Student: The target is a thioredoxin family protein from Eubacterium, possibly just one domain of it: MIKILDFYGSWCTPCKQLQPILAEVAREKSLEIVPVDVEKEPDTANQYGIRGIPALIFLQDGEMVSRLDGIHTKEEILDVLRDLGV

The starting binder is a nanobody: QVQLVESGGGLVQPGGSLRLSCVASGFTSGVLADNWFRQAPGKEREFVAGVTARSSRPYYADSVKGRFTVSRDDAKNTVYLQMNSLKPEDTGVYYCKRNYRKRGSDLWGQGTQVTVSS

Predicted complex (target, then binder):
């Protein structure tokens, strides 16, 4: 089951713009989106090598199987999901 | 028997290069992605780079972008990690992991040591 970690920061405007797009994708594909605040969970961000936000980590059963760094369109996110068989 | 075997590690000077290989001896159907992780002594294992199986889309930890290149050769059932401009902080045991669509089927290699030291 694919899950998406959404790495964000409190005042990151691109991160806020991405969240409704992620909500649409999650509903359409029946996925869980897990927001991760990089200031509150720095160890989690370090584990995935996150140094810039927004960043999306695609997990299958807790393991990374893809990622997107920076600004993303809905189409780009859907392309990654199609690549993962979703 | 399905297994992953890493090779290509060694001792190099800062600025040097190494190419790691991860050879799989199992089936390729249902593979989602192959990932490289590393673990330095006294530290947690951390993600380095990965590549999706279907379209071979690479993805990287920020600390290695521009220096490392991950790729796959499906005919040889092999995943490569080309490591350039190596730094002492790249030192560690490098592991490959193969993630399958089927839950609980993921495989780990045994690791290969990379040491970057002057």

Where do they meet?

Tutor: On the target's strand residues Gln60 and Glu63 to Asp69, the helix around Asp83, and nearby loops. Numbering runs sequentially along each chain, without an antibody scheme. All structures and changes in binding here come from computation, not measurement.

Student: The binder's Asn35, in CDR1, hydrogen-bonds to the target's Met64 backbone. Hypothetically, would N35I make binding worse or better?

Tutor: Neither, by prediction. Isoleucine only grazes Met64, so that hydrogen bond seems dispensable. The binder's Asp106 also comes near the target's Glu63. The start remains the running best.

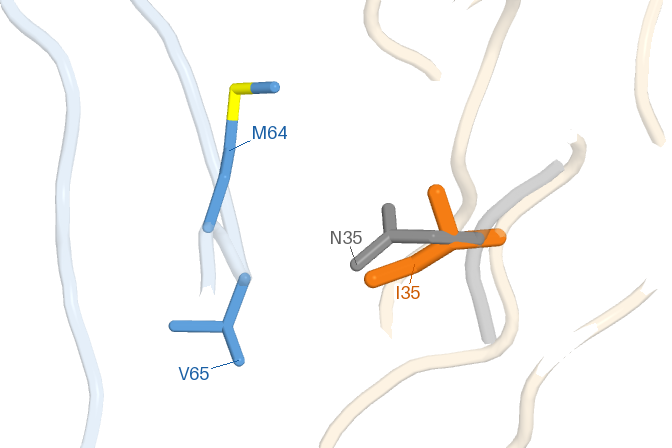
N35I beside the target's Met64 and Val65, with the old side chain gray, the new one orange and target residues blue. The close-ups each come from a single predicted structure, whose polar contacts are dashed; the text counts only contacts that most of the models share.

Student: Arg54, in CDR2, hydrogen-bonds to the target's Arg82 backbone and packs against Asp83. Suppose I claim R54Y would impair recognition. True?

Tutor: True, predicted recognition is badly impaired. No reliable pose emerges; perhaps the large, stiff ring fits poorly against this helix.

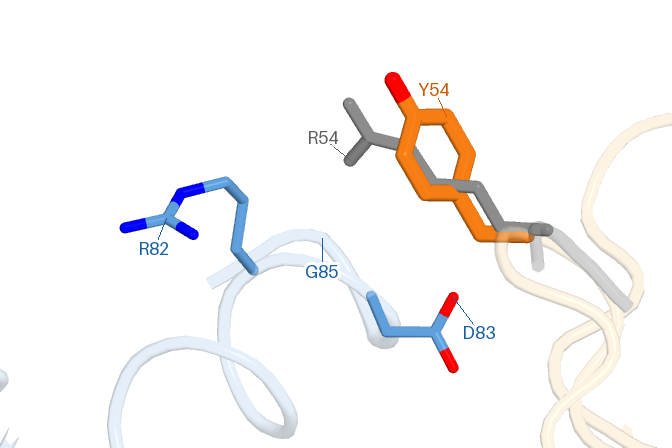
R54Y laid onto the earlier pose, with the target's Arg82, Asp83 and Gly85.

Student: Tyr59, in CDR2, lies along the target's Met64 to Arg67 and hydrogen-bonds to the Val65 backbone. Say we engineer in Y59F. Gain, loss or no real change?

Tutor: A predicted gain, making this mutant the running best. Phenylalanine keeps the packing without the hydrogen bond, so the hydroxyl may not repay the cost of shedding its water. The binder's Asp106 now sits near the target's Glu63.

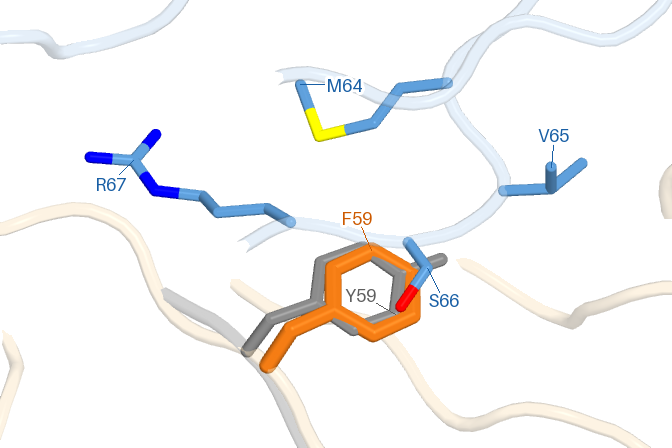
Y59F with the target's Met64, Val65, Ser66 and Arg67.

Student: Leu32, in CDR1, rests against the target's Gln60 and Val65. Would L32F make things worse or better?

Tutor: Far worse, in the prediction, with no trustworthy pose. The space probably cannot take an aromatic ring.

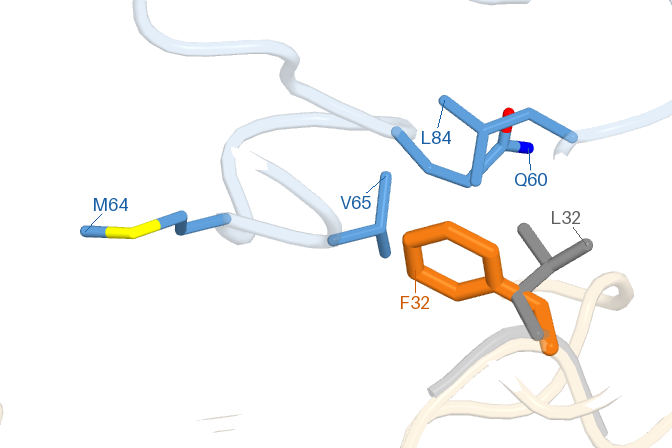
L32F laid onto the earlier pose, with the target's Gln60, Met64, Val65 and Leu84.

Student: Tyr100, in CDR3, just brushes the target's Gln60. True or false: Y100G would impair recognition?

Tutor: True, modelled recognition suffers, and the pose becomes uncertain. So faint a contact hardly explains that; glycine may loosen the loop.

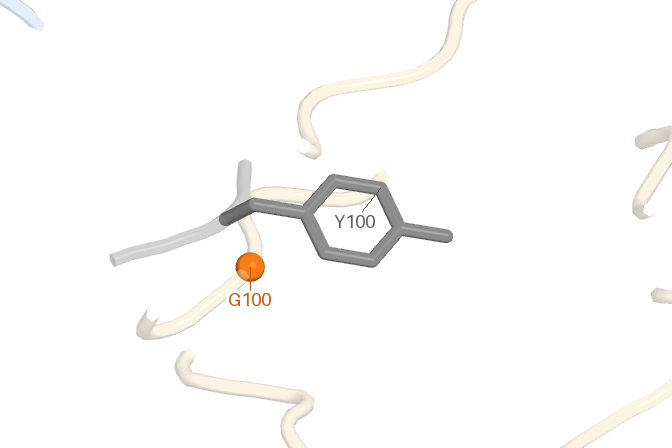
Y100G, with no target residue close enough to draw.

Student: Ser55, in CDR2, hydrogen-bonds to the target's Asp83 through both backbone and side chain. With S55F, gain, loss or no real change?

Tutor: A large predicted loss, without a dependable pose. Phenylalanine likely crowds the carboxylate while removing its hydroxyl partner.

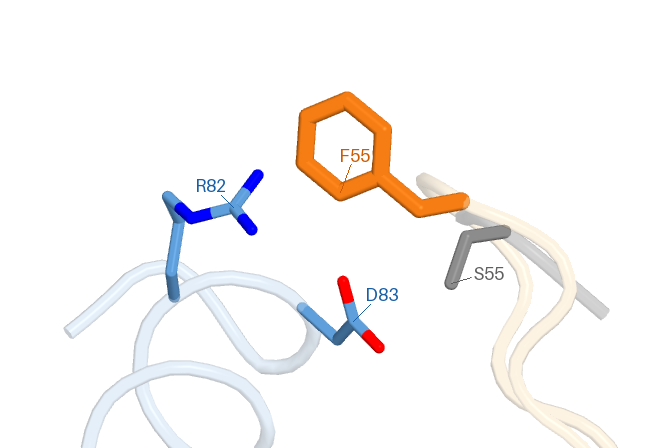
S55F with the target's Arg82 and Asp83.

Student: Arg57, also in CDR2, lightly touches the target's Ser66, Val80 and Asp83. Would R57Y leave the binder worse or better?

Tutor: Much worse, as computed, and no pose is convincing. Those light contacts explain little, though a flexible, positive side chain may suit the acidic surroundings.

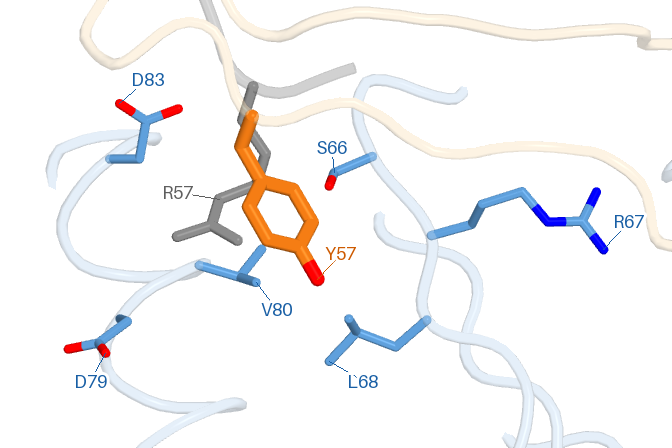
R57Y with the target's Ser66, Arg67, Leu68, Asp79, Val80 and Asp83.

Student: Asp106, in CDR3, is close to the target's Glu63. Is it true that D106S would impair recognition?

Tutor: Not true; predicted recognition improves greatly. Serine makes no lasting target contact, so the benefit probably comes from removing repulsion between negative charges. The running best now carries Y59F and D106S.

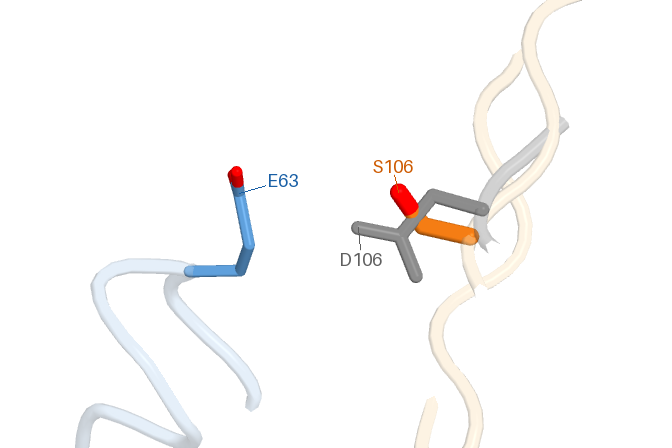
D106S with the target's Glu63.

Student: Arg103, in CDR3, packs against the target's Asp61. Say we make R103Q. Gain, loss or no real change?

Tutor: No real change is predicted, and arginine stays. Glutamine packs there too, suggesting the positive charge adds little.

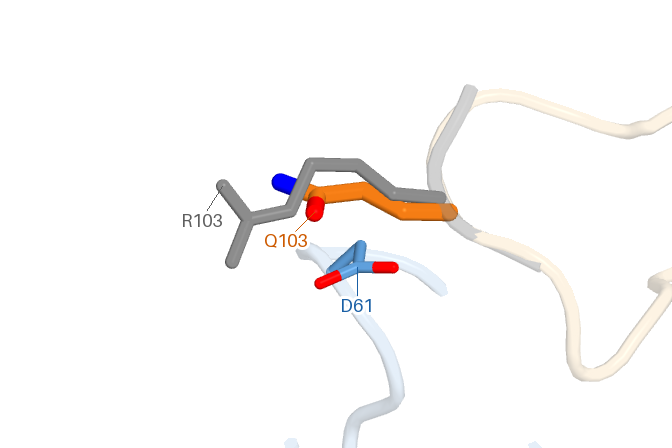
R103Q with the target's Asp61.

Student: Arg54 still engages the target's Arg82 backbone and Asp83. Would R54H make binding worse or better?

Tutor: Neither, as modelled, so the running best stands. Histidine loses the hydrogen bond but packs against Asp83, as the binder's Thr52 now does. A ring smaller than tyrosine's apparently fits.

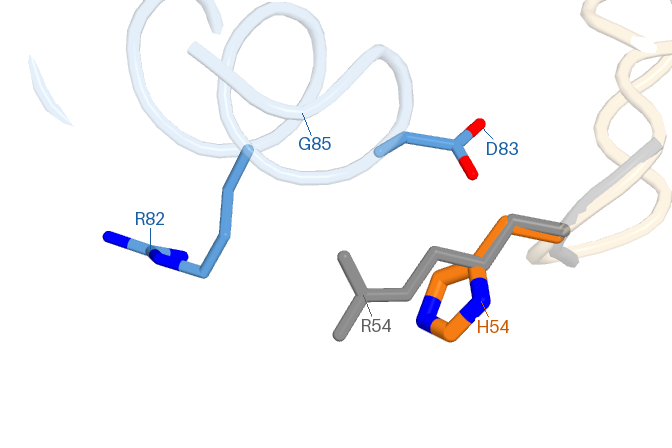
R54H with the target's Arg82, Asp83 and Gly85.

Student: Back to Leu32, against the target's Gln60 and Val65. Would it be true to say L32T impairs recognition?

Tutor: True, and severely, by prediction. Threonine keeps both contacts and adds a hydrogen bond to Gln60. Elsewhere the binder's Thr52 and Arg57 gain packing, but its Arg101 loses a hydrogen bond to the target's Leu84 backbone. Taken with phenylalanine, this suggests a need for leucine's size and hydrophobicity.

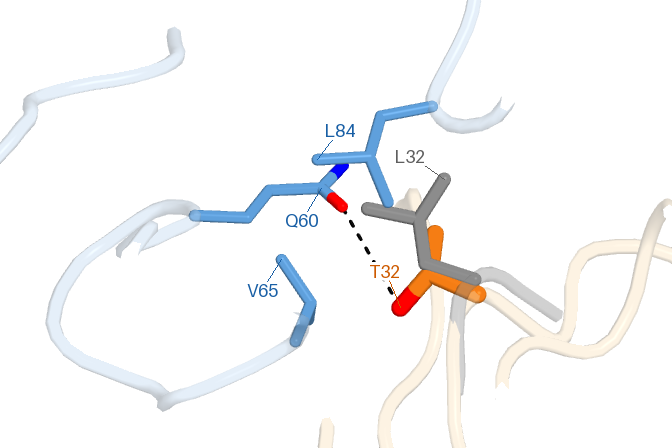
L32T with the target's Gln60, Val65 and Leu84.

Student: In the running best, Arg57 hydrogen-bonds to the target's Ser66 and the Arg67 backbone. Does R57W bring gain, loss or no real change?

Tutor: A heavy computed loss, with no credible pose. Like tyrosine, tryptophan probably cannot reproduce arginine's flexible reach and charge.

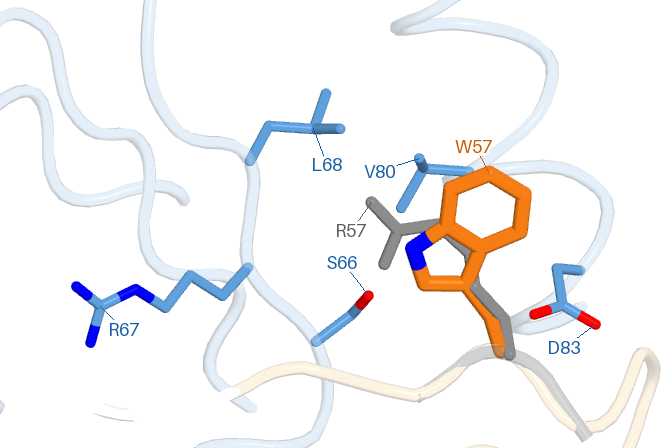
R57W laid onto the earlier pose, with the target's Ser66, Arg67, Leu68, Val80 and Asp83.

Student: What if Arg54, on the target's Arg82 and Asp83, undergoes R54P? Worse or better?

Tutor: Worse, the prediction says. Proline scarcely reaches Asp83, although the binder's Tyr100 gains a backbone hydrogen bond to the target's Gln60. Since histidine manages without the bond to Arg82, lost packing or a constrained loop is the likelier cause.

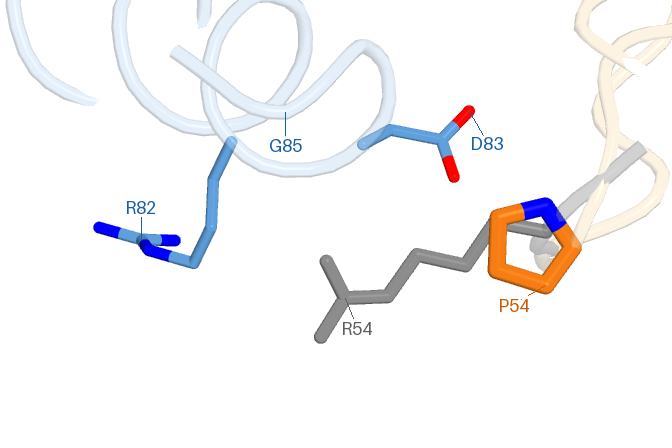
R54P with the target's Arg82, Asp83 and Gly85.

Student: Ser56, in CDR2, has no lasting contact with the target. My statement: S56G would impair recognition. True?

Tutor: Not true; recognition is expected to improve, and the swap joins the running best. Glycine makes no steady contact either, so contacts offer no explanation. It may ease the turn between the binder's Ser55 and Arg57.

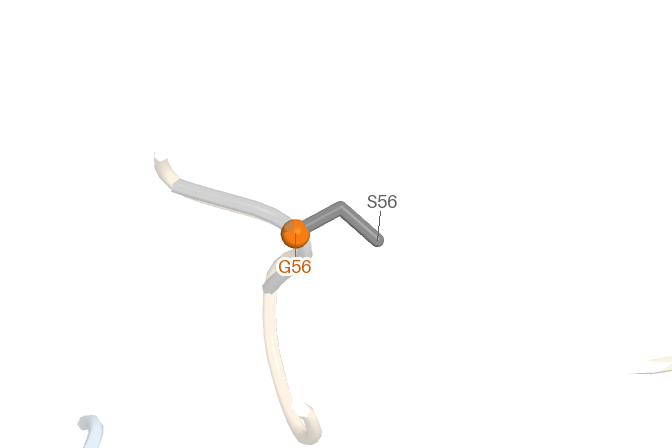
S56G, with no target residue near enough to show.

Student: Ala33, in CDR1, packs against the target's Val65. Say we introduce A33I. Gain, loss or no real change?

Tutor: A large loss in predicted binding. Isoleucine still meets Val65, but the binder's Leu32 trades the target's Gln60 for Leu84. Despite new packing by the binder's Thr52 and Arg54, its Asn35 and Arg57 lose hydrogen bonds to the target's Met64 and Ser66, respectively. The extra bulk seems to shift the interface.

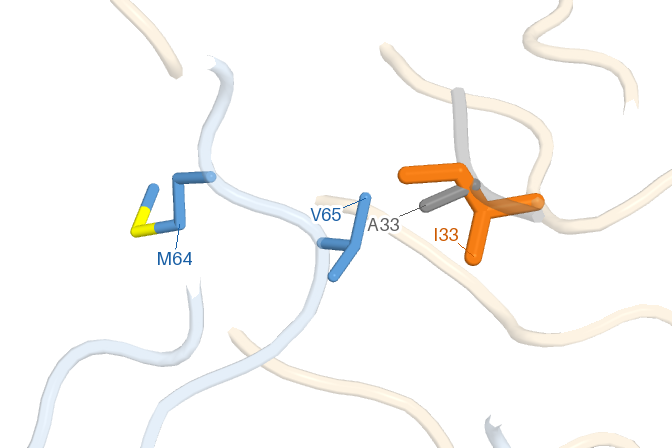
A33I with the target's Met64 and Val65.

Student: Phe59 covers the target's Met64 to Arg67. Hypothetically, is F59N worse or better?

Tutor: Worse, as modelled. Asparagine hydrogen-bonds to Ser66 and packs only against Arg67. Other contacts rearrange: the binder's Ala33 leaves the target's Val65, and its Ser55 loses the backbone bond to the target's Asp83. A broad ring appears more valuable here than a polar contact.

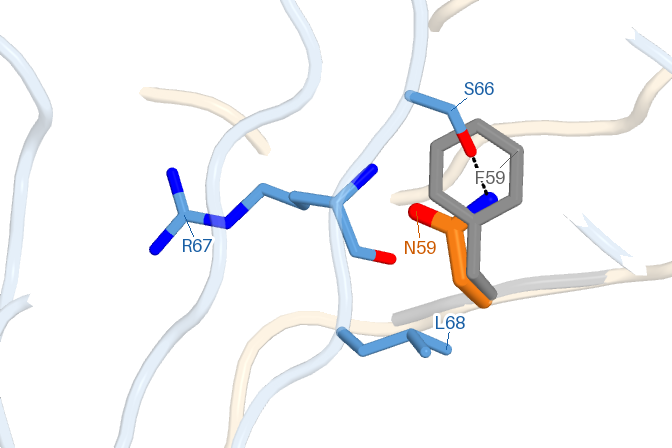
F59N with the old binder laid onto the new pose, showing the target's Ser66, Arg67 and Leu68.

Student: Asn35 still hydrogen-bonds to the target's Met64 backbone. True or false: N35W would impair recognition?

Tutor: True, predicted recognition falls sharply, and no pose can be trusted. Isoleucine is tolerated here, so tryptophan's size is the probable trouble.

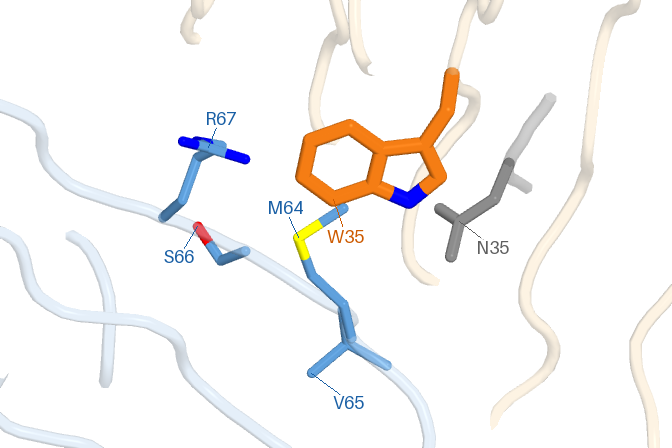
N35W with the target's Met64, Val65, Ser66 and Arg67.

Student: Arg101, in CDR3, hydrogen-bonds through its backbone to the target's Gln60, and also to the target's Leu84 backbone. For R101Y, gain, loss or no real change?

Tutor: A large predicted loss. Tyrosine instead packs against the target's Met64 and Arg67, hydrogen-bonding to the latter, while the binder's Arg57 and Asn99 lose their hydrogen bonds to that strand. Arginine may be an anchor without which the binder settles differently.

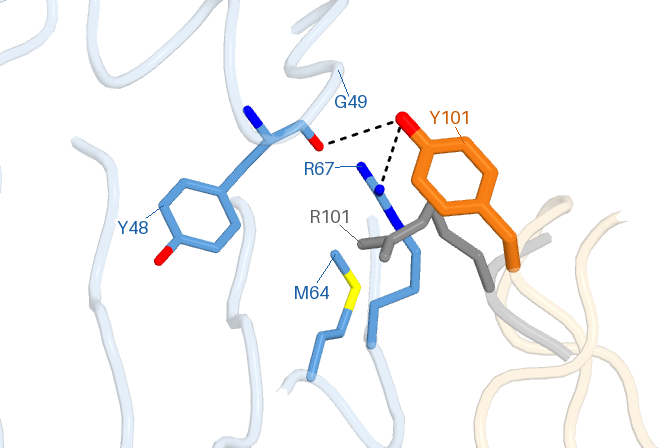
R101Y with the old binder laid onto the new pose, showing the target's Tyr48, Gly49, Met64 and Arg67.

Student: Which design is best overall?

Tutor: The mutant with S56G, Y59F and D106S, predicted to be far better than the start, with moderate confidence in its interface: QVQLVESGGGLVQPGGSLRLSCVASGFTSGVLADNWFRQAPGKEREFVAGVTARSGRPFYADSVKGRFTVSRDDAKNTVYLQMNSLKPEDTGVYYCKRNYRKRGSSLWGQGTQVTVSS

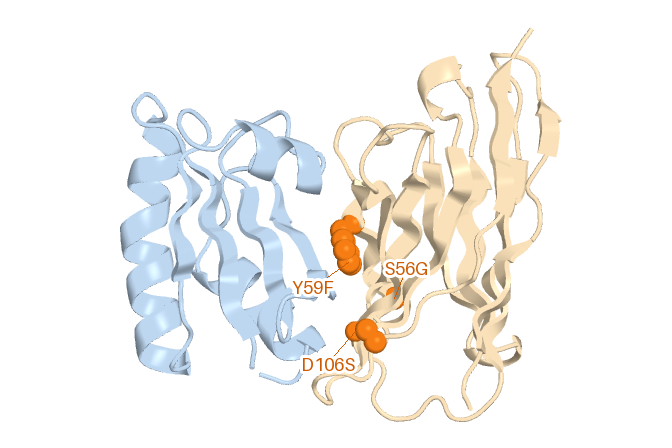
The final complex, target pale blue and binder pale orange, with side chains that differ from the start as orange spheres.

Student: So what does this target want from a binder?

Tutor: The predictions favor close-fitting, nonpolar cover for its Met64 to Arg67 strand, from the binder's Phe59, Leu32 and small Ala33. They favor hydrogen bonds to its Asp83 from the binder's Thr52 and Ser55, flexible arginines at binder positions 57 and 101, glycine at 56, and tyrosine over glycine at 100.

The binder's Asp62, Lys65 and Lys97 form modelled salt bridges with the target's Arg67, Asp69 and Glu63, respectively, and its Phe47 packs against Met64, though no swap tests these. Binder position 35 tolerates isoleucine, 54 histidine and 103 glutamine.

The predictions disfavor a negative charge at binder position 106, near the target's Glu63, along with proline at 54, small polar replacements at 32 or 59, extra bulk at 33, and large aromatic rings at 32, 35, 54, 55, 57 or 101.